Nanobody mutations against a Hymenobacter helix-turn-helix protein

The target was a helix-turn-helix domain-containing protein from Hymenobacter, possibly just one domain of it. The site covered several helices and their adjoining loops. All structures and outcomes here came from computational prediction, and none was tested experimentally.

Target sequence: MPEIASEISKQRLRLGLTQQETADLSNVSVRLLRELEAGRANPGLRQLKKIADTLNLTLLLVPKTDEATGS

Starting nanobody, a 119-residue VHH: QVQLQESGGGLVQAGGSLRLSCAASGSISGIFFMGWYRQAPGKLRELVAAIITNGNTAYADSVKGRFTISRDNAKNTVYLQMNSLKAEDTAVYYCNALEDVRGELYDYWGQGTQVTVSS

A model of the two together, with the target as the first chain:
């Protein structure tokens, strides 16, 4: 989960939101968000989507045969 | 881009109520977060209340149970209902919006509206 943890932390900081504010807006515990950003959590997809929605992130599944283009 | 206009501030006695409004205009389709911050003299600006696209809200501990943020999507306006006002609520209140336009984040602020709570 390090890639997801990094993207969540990066986006939260870009938005200027604290972990507590983000957790409140997401209806998740601040403990879950802290553990997720530290790379120690294995949240269910529903909880991950709540956090992503708060941070205006989209969760995508990309086939392994495609190179992701980041532009 | 996006323009934010606050209204509803003023002088009120302790225990009273005020309702702040923040109307958004311009190219507003990418706004996903709106909120109220406040700053008292000599203090850091703090988040008071926020609302996101799905209707979820957050509040500072100091205002929970007394303040309510709401959104009127038809008018692109957010409101802050402030009840049971206390002297420590005295501050300039700023409306804030965050917008995502094709992956670029934009941060908009109103000019601020003064709220003064007298004892």
């Amino acid at each position: 989960m390090p890639e997801i943890a990094s993207e969540i932390s990066k986006q939260r900081l870009r938005l200027g939101l604290t972990q507590q504010e983000t957790a409140d807006l997401s209806n998740v515990s601040v403990r879950l968000l802290r553990e997720l950003e530290a790379g120690r959590a294995n949240p269910g997809l529903r909880q991950l989507k709540k956090i992503a929605d708060t941070l205006n992130l989209t969760l995508l599944l990309v086939p392994k045969t495609d190179e992701a283009t980041g532009s | 881009q996006v323009q934010l206009q606050e209204s509803g501030g003023g002088l009120v006695q302790a225990g009273g109520s005020l309702r702040l409004s923040c109307a958004a205009s311009g190219s507003i389709s990418g706004i996903f977060f709106m909120g109220w911050y406040r700053q008292a003299p000599g203090k850091l600006r703090e988040l008071v209340a926020a609302i996101i696209t799905n209707g979820n809200t957050a509040y500072a501990d100091s205002v929970k149970g007394r303040f309510t943020i709401s959104r009127d999507n038809a008018k692109n306006t957010v409101y802050l209902q402030m009840n049971s006002l206390k002297a420590e609520d005295t501050a300039v209140y700023y409306c804030n919006a965050l917008e995502d336009v094709r992956g670029e984040l934009y941060d908009y602020w109103g000019q601020g509206t003064q709220v003064t709570v007298s004892s």

Both chains were numbered sequentially, with no antibody numbering scheme. On the target, the site comprised Q11, R14, L15, E21, D24, L25, S26, D53 and T54 in helices, and G16, L17, N27 and N56 in loops. Each step made one mutation in the baseline, the best nanobody so far, and was compared with it.

Step 1 made L105W in CDR3, and predicted binding was reduced. Leucine had rested against target R14 and L15, while tryptophan also reached target Q11, L55 and N56. Elsewhere, binder F33 traded target L25 for L15, and binder K64 gained a salt bridge to target D24. The bulky ring may have nudged the interface out of its better fit, and the baseline was kept.

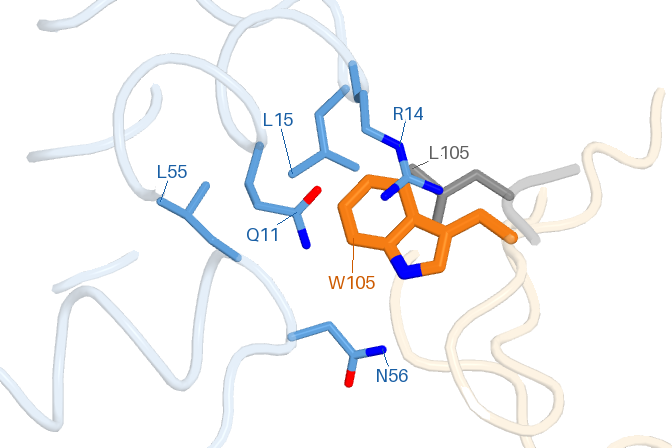
L105W with target Q11, R14, L15, L55 and N56, showing the old side chain in gray, the new one in orange and target residues in blue. These views use one predicted model apiece and draw its polar contacts as dashes; the text goes by what most predictions agree on, which may be fewer bonds.

Step 2 made F32L in CDR1, which scored far below the baseline. The phenylalanine had lain against target L15 and N56, and with leucine the nanobody could not be placed reliably. Leucine is hydrophobic too, but lacks the broad, flat face of a ring.

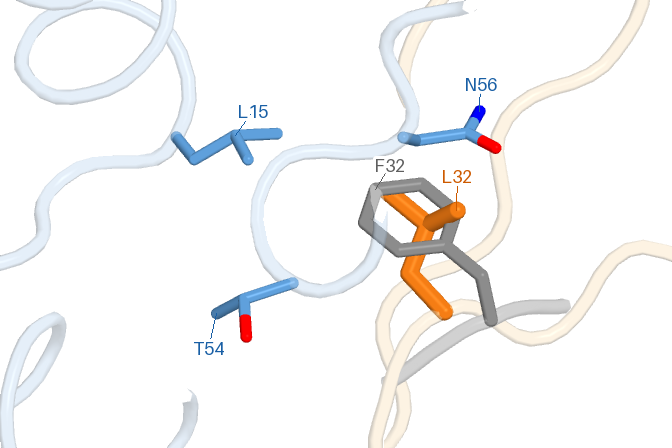
F32L with target L15, T54 and N56.

Step 3 made L105I, and this design was predicted to bind more tightly. Isoleucine met target R14 and L15 just as leucine had, so the contacts did not explain the gain. The two are the same size, and branching nearer the backbone may simply have fitted better. L105I was carried forward into the new baseline.

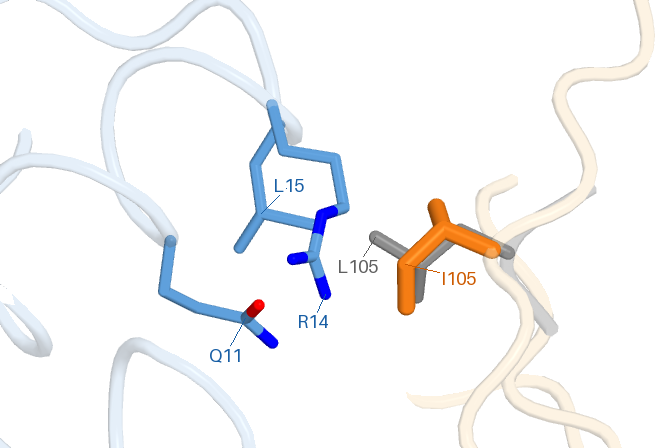
L105I with target Q11, R14 and L15.

In step 4, G103E in CDR3 sent computed binding down. The glycine backbone, hydrogen-bonded to target R14 in the starting design, only grazed it in this baseline. Glutamate might have paired with that arginine, but it made no consistent contact with the target. The loop may have needed the backbone freedom of glycine, which was retained.

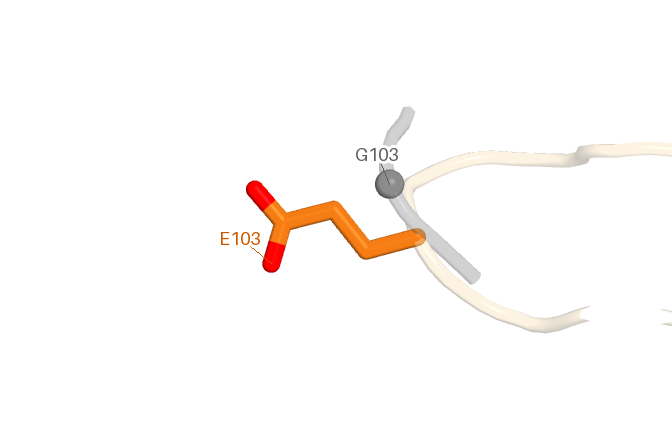
G103E, with no target residue near enough to be drawn.

Step 5 tried F32S, and predicted binding was greatly reduced. The ring's contacts with target L15 and N56 gave way to an uncertain binding position. A small, polar serine presumably left the nonpolar side chain of target L15 poorly covered.

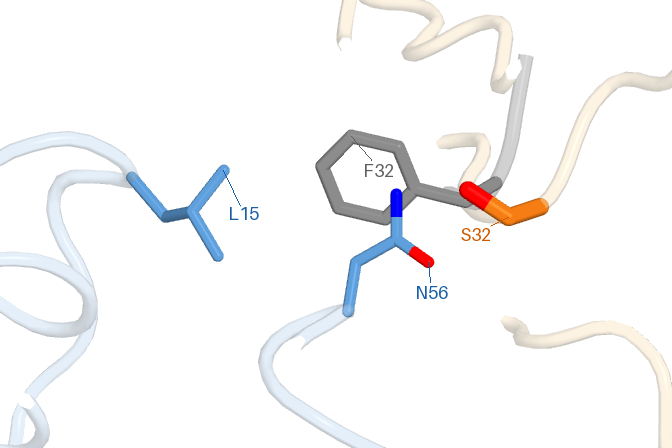
F32S with target L15 and N56.

Step 6 made T57R in CDR2, leaving predicted binding essentially unchanged. Threonine and arginine both only brushed target D24 and L25, and the new positive charge formed no salt bridge with the aspartate. The position appeared peripheral, and the mutation was not kept.

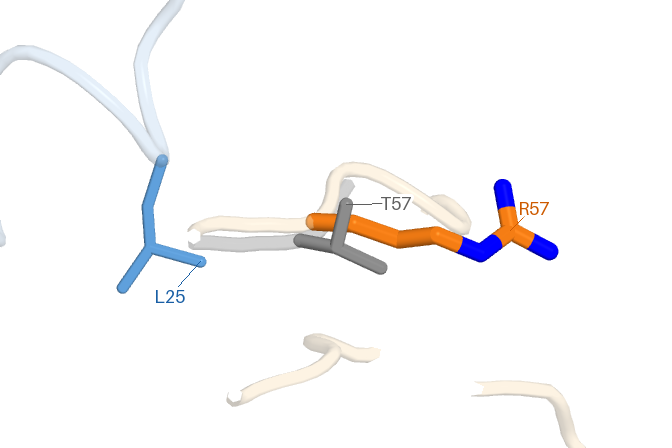
T57R with target L25.

With F32R in step 7, the nanobody was predicted to bind much more weakly. Where phenylalanine had met target L15 and N56, arginine yielded no dependable model of the complex. A long, flexible, charged side chain was probably a poor partner for the target leucine.

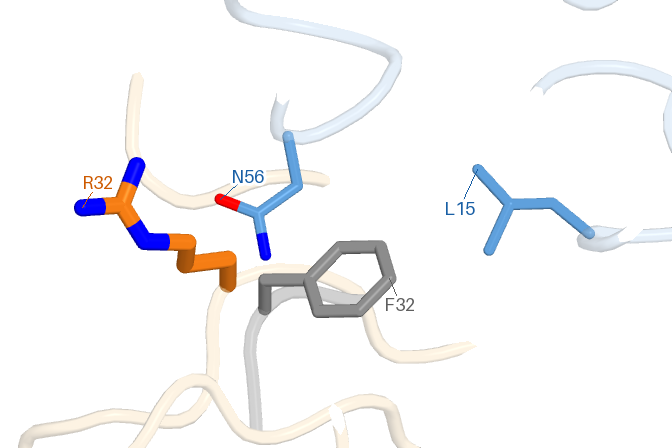
F32R with target L15 and N56.

Step 8 made F32G, and computed binding went down sharply. Glycine kept no stable hold on the target, and the nanobody shifted. Binder Y37 now lay against target L15 and hydrogen-bonded to its backbone, while binder L47 reached target L17. Binder F33 lost target L17, binder I52 lost target T54, and the hydrogen bond from binder D100 to target N56 broke. This suggested that the ring at position 32 helped set the orientation of the whole nanobody.

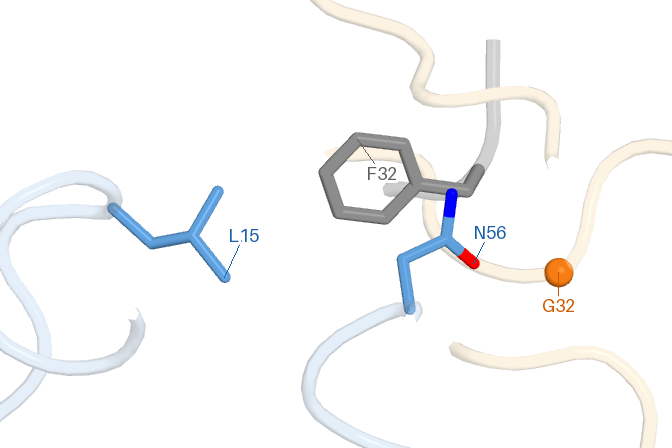
F32G with target L15 and N56.

Step 9 made L98V in CDR3, which scored below the baseline. Leucine had sat against target L15, whereas valine scarcely reached it. Valine is shorter and branches at the beta carbon, and either feature could have loosened this hydrophobic contact.

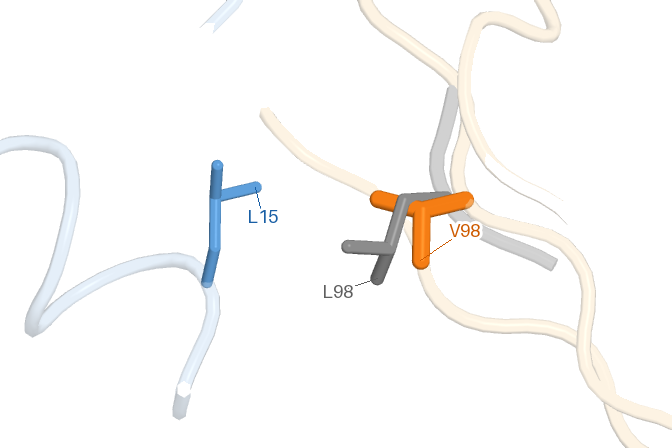
L98V with target L15.

Step 10 tried F33T in CDR1, and predicted binding was reduced by a wide margin. In this baseline the phenylalanine leaned on target L17, and with threonine no trustworthy complex emerged. The smaller, more polar residue probably could not supply enough hydrophobic surface.

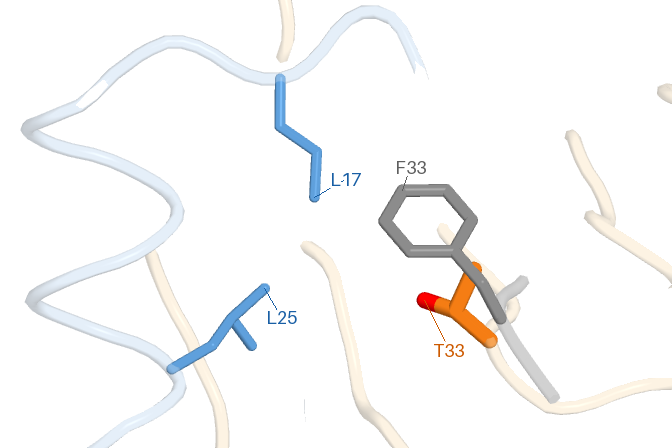
F33T with target L17 and L25.

In step 11, L98I was predicted to weaken binding. Isoleucine still contacted target L15, so no lost contact accounted for the drop. It shares beta branching with valine, which pointed to shape rather than size alone. The same swap had helped at binder position 105, so the preference depended on local geometry.

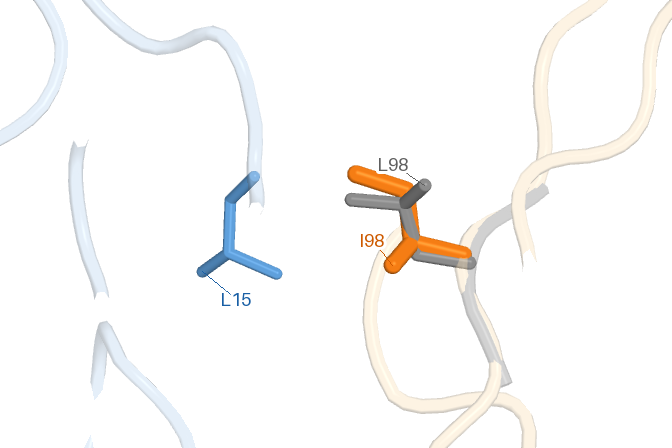
L98I with target L15.

Step 12 made Y59H in CDR2, which scored about level with the baseline. Both rings made only glancing contact with target D24, consistent with a position at the rim. Binder A50 picked up a contact with target L25 to no evident benefit, and the baseline stayed as it was.

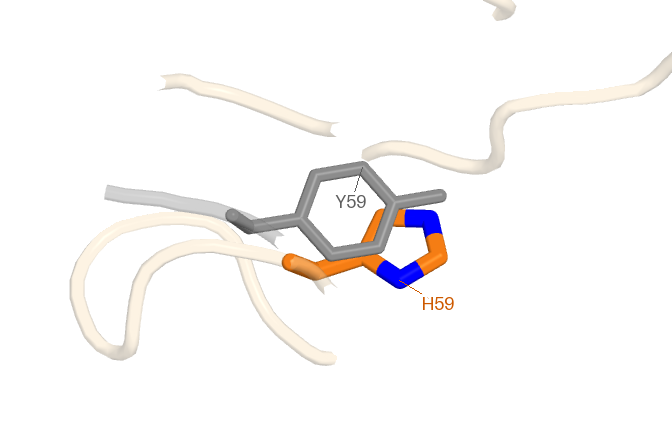
Y59H, with no target residue within drawing range.

Step 13 made I52F in CDR2, and computed binding went down steeply. Isoleucine had nestled against target L25 and T54, but the phenylalanine variant could not be positioned with confidence. The rigid ring was probably too large for that space.

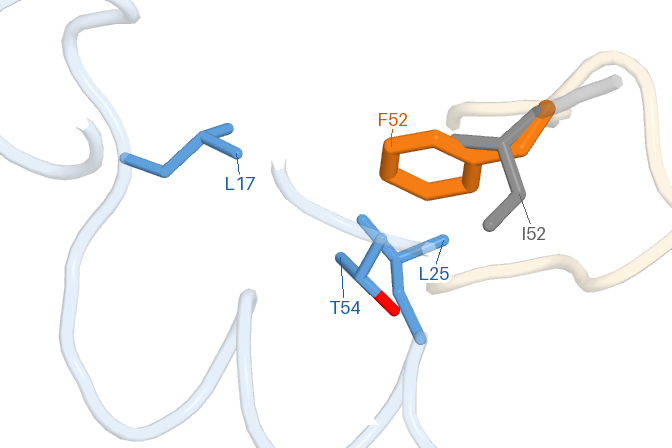
I52F, overlaid on the baseline's pose, with target L17, L25 and T54.

Step 14 tried I52Y, which scored far below the baseline. The fit against target L25 and T54 again gave way to an unreliable complex. With or without a hydroxyl, an aromatic ring seemed too bulky here, and isoleucine remained.

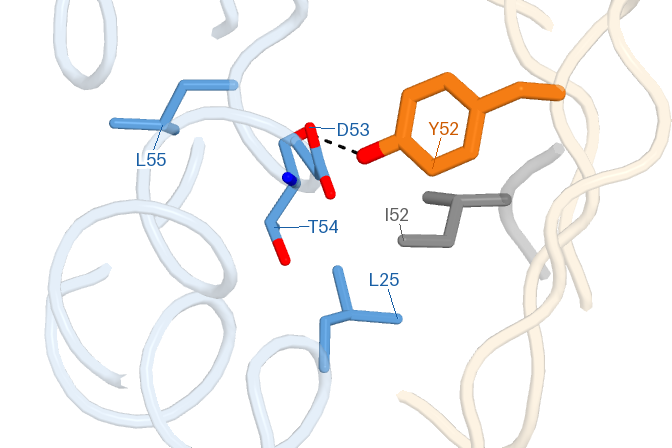
I52Y with target L25, D53, T54 and L55.

Step 15 made L98M, and predicted binding was roughly unchanged. Methionine preserved the contact with target L15. Like leucine, it has no branch at the beta carbon, which may be why it was tolerated where valine and isoleucine were not. It offered no advantage, so leucine stayed.

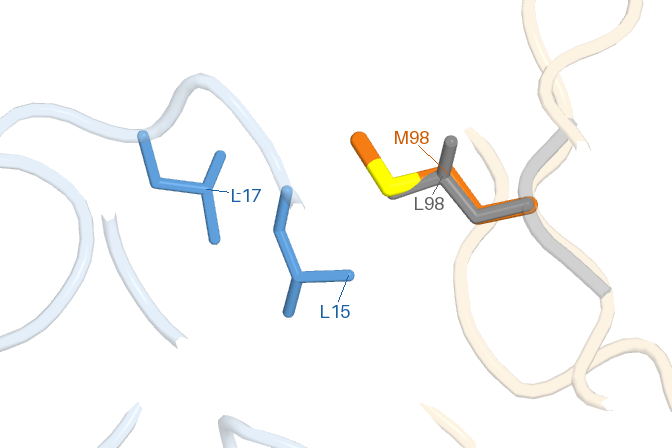
L98M with target L15 and L17.

In step 16, F32I was predicted to bind far more weakly. Isoleucine touched target L15 and N56 just as phenylalanine had, so the contacts alone did not explain the loss. Touching the same residues was apparently no substitute for the area and shape of the ring.

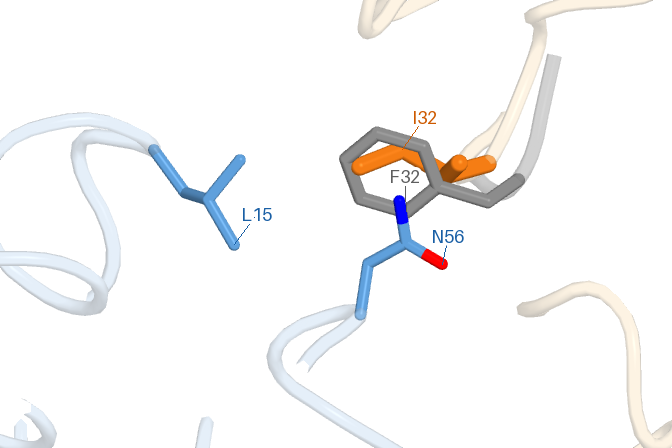
F32I with target L15 and N56.

Step 17 repeated F32L, now alongside L105I, and predicted binding was greatly reduced. As in step 2, replacing the ring that lay against target L15 and N56 left the nanobody's placement uncertain.

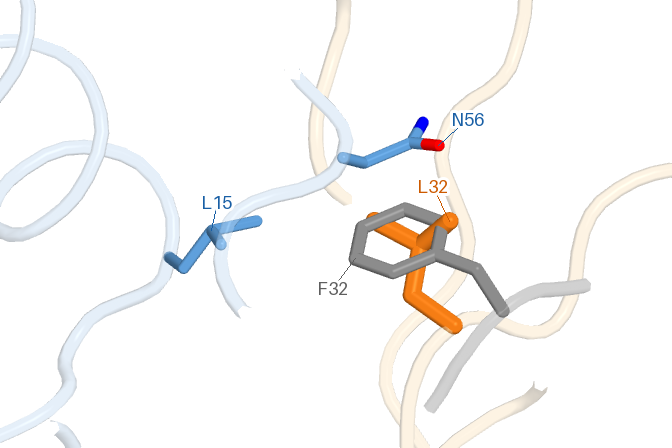
F32L with target L15 and N56.

Step 18 made A58M in CDR2, and predicted binding was improved. Alanine had contacted target D24 and L25, and methionine kept both while extending to target E21. Its long, flexible side chain plausibly covered more of this helix, including the nonpolar stems of the acidic residues. A58M joined L105I in the new baseline.

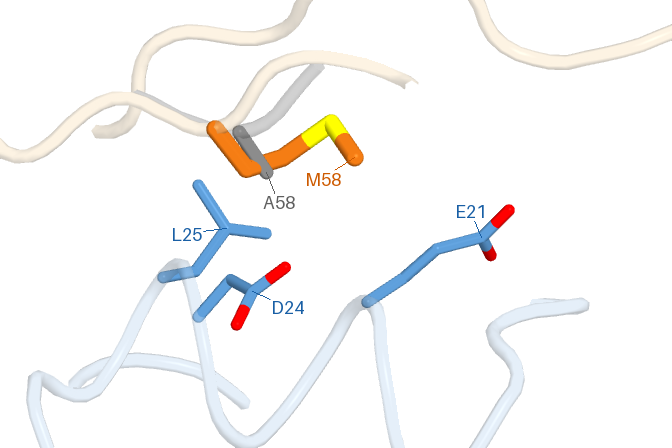
A58M with target E21, D24 and L25.

Step 19 tried F32L on that baseline, and computed binding went down heavily. Without phenylalanine against target L15 and N56, the complex again could not be modelled reliably. The added contact from binder M58 did not make up for it.

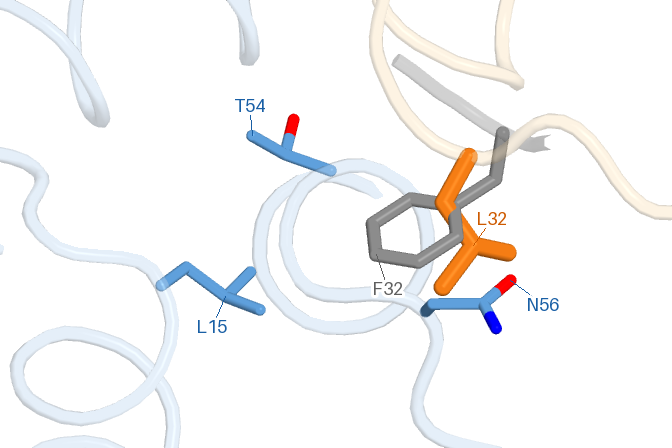
F32L, overlaid on the baseline's pose, with target L15, T54 and N56.

The best design overall was L105I+A58M. It was predicted to bind much more tightly than the starting nanobody, and its interface was modelled with confidence.

Final sequence: QVQLQESGGGLVQAGGSLRLSCAASGSISGIFFMGWYRQAPGKLRELVAAIITNGNTMYADSVKGRFTISRDNAKNTVYLQMNSLKAEDTAVYYCNALEDVRGEIYDYWGQGTQVTVSS

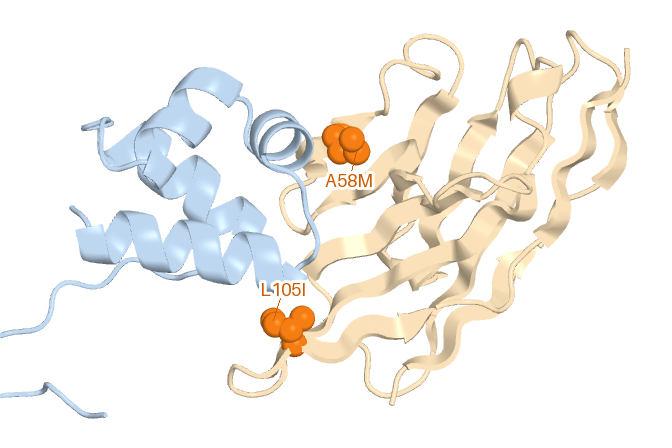
The final complex, with the target in pale blue, the nanobody in pale orange and the side chains changed by L105I+A58M as orange spheres.

For this target, the predictions favored hydrophobic side chains closely matched in shape to the surface around target L15, L17 and L25. Binder F32, against target L15 and N56, tolerated none of the replacements tried, and binder F33, against target L17 and L25, could not be exchanged for threonine. Around target L15, binder position 98 favored leucine or methionine and position 105 favored isoleucine. Around target L25, binder position 52 favored isoleucine and position 58 gained from the reach of methionine.

Hydrogen bonds completed the final model, running from binder N56 to the backbone of target L25, from binder D100 to target N56, and from the backbone of binder G103 to target R14. Binder L47 rested against target E21. Of these binder residues, only G103 was varied. The mutations tried at binder positions 57 and 59 made little difference. The predictions argued against losing either CDR1 ring, and against aromatic bulk at binder positions 52 and 105, beta branching at 98 and glutamate at 103.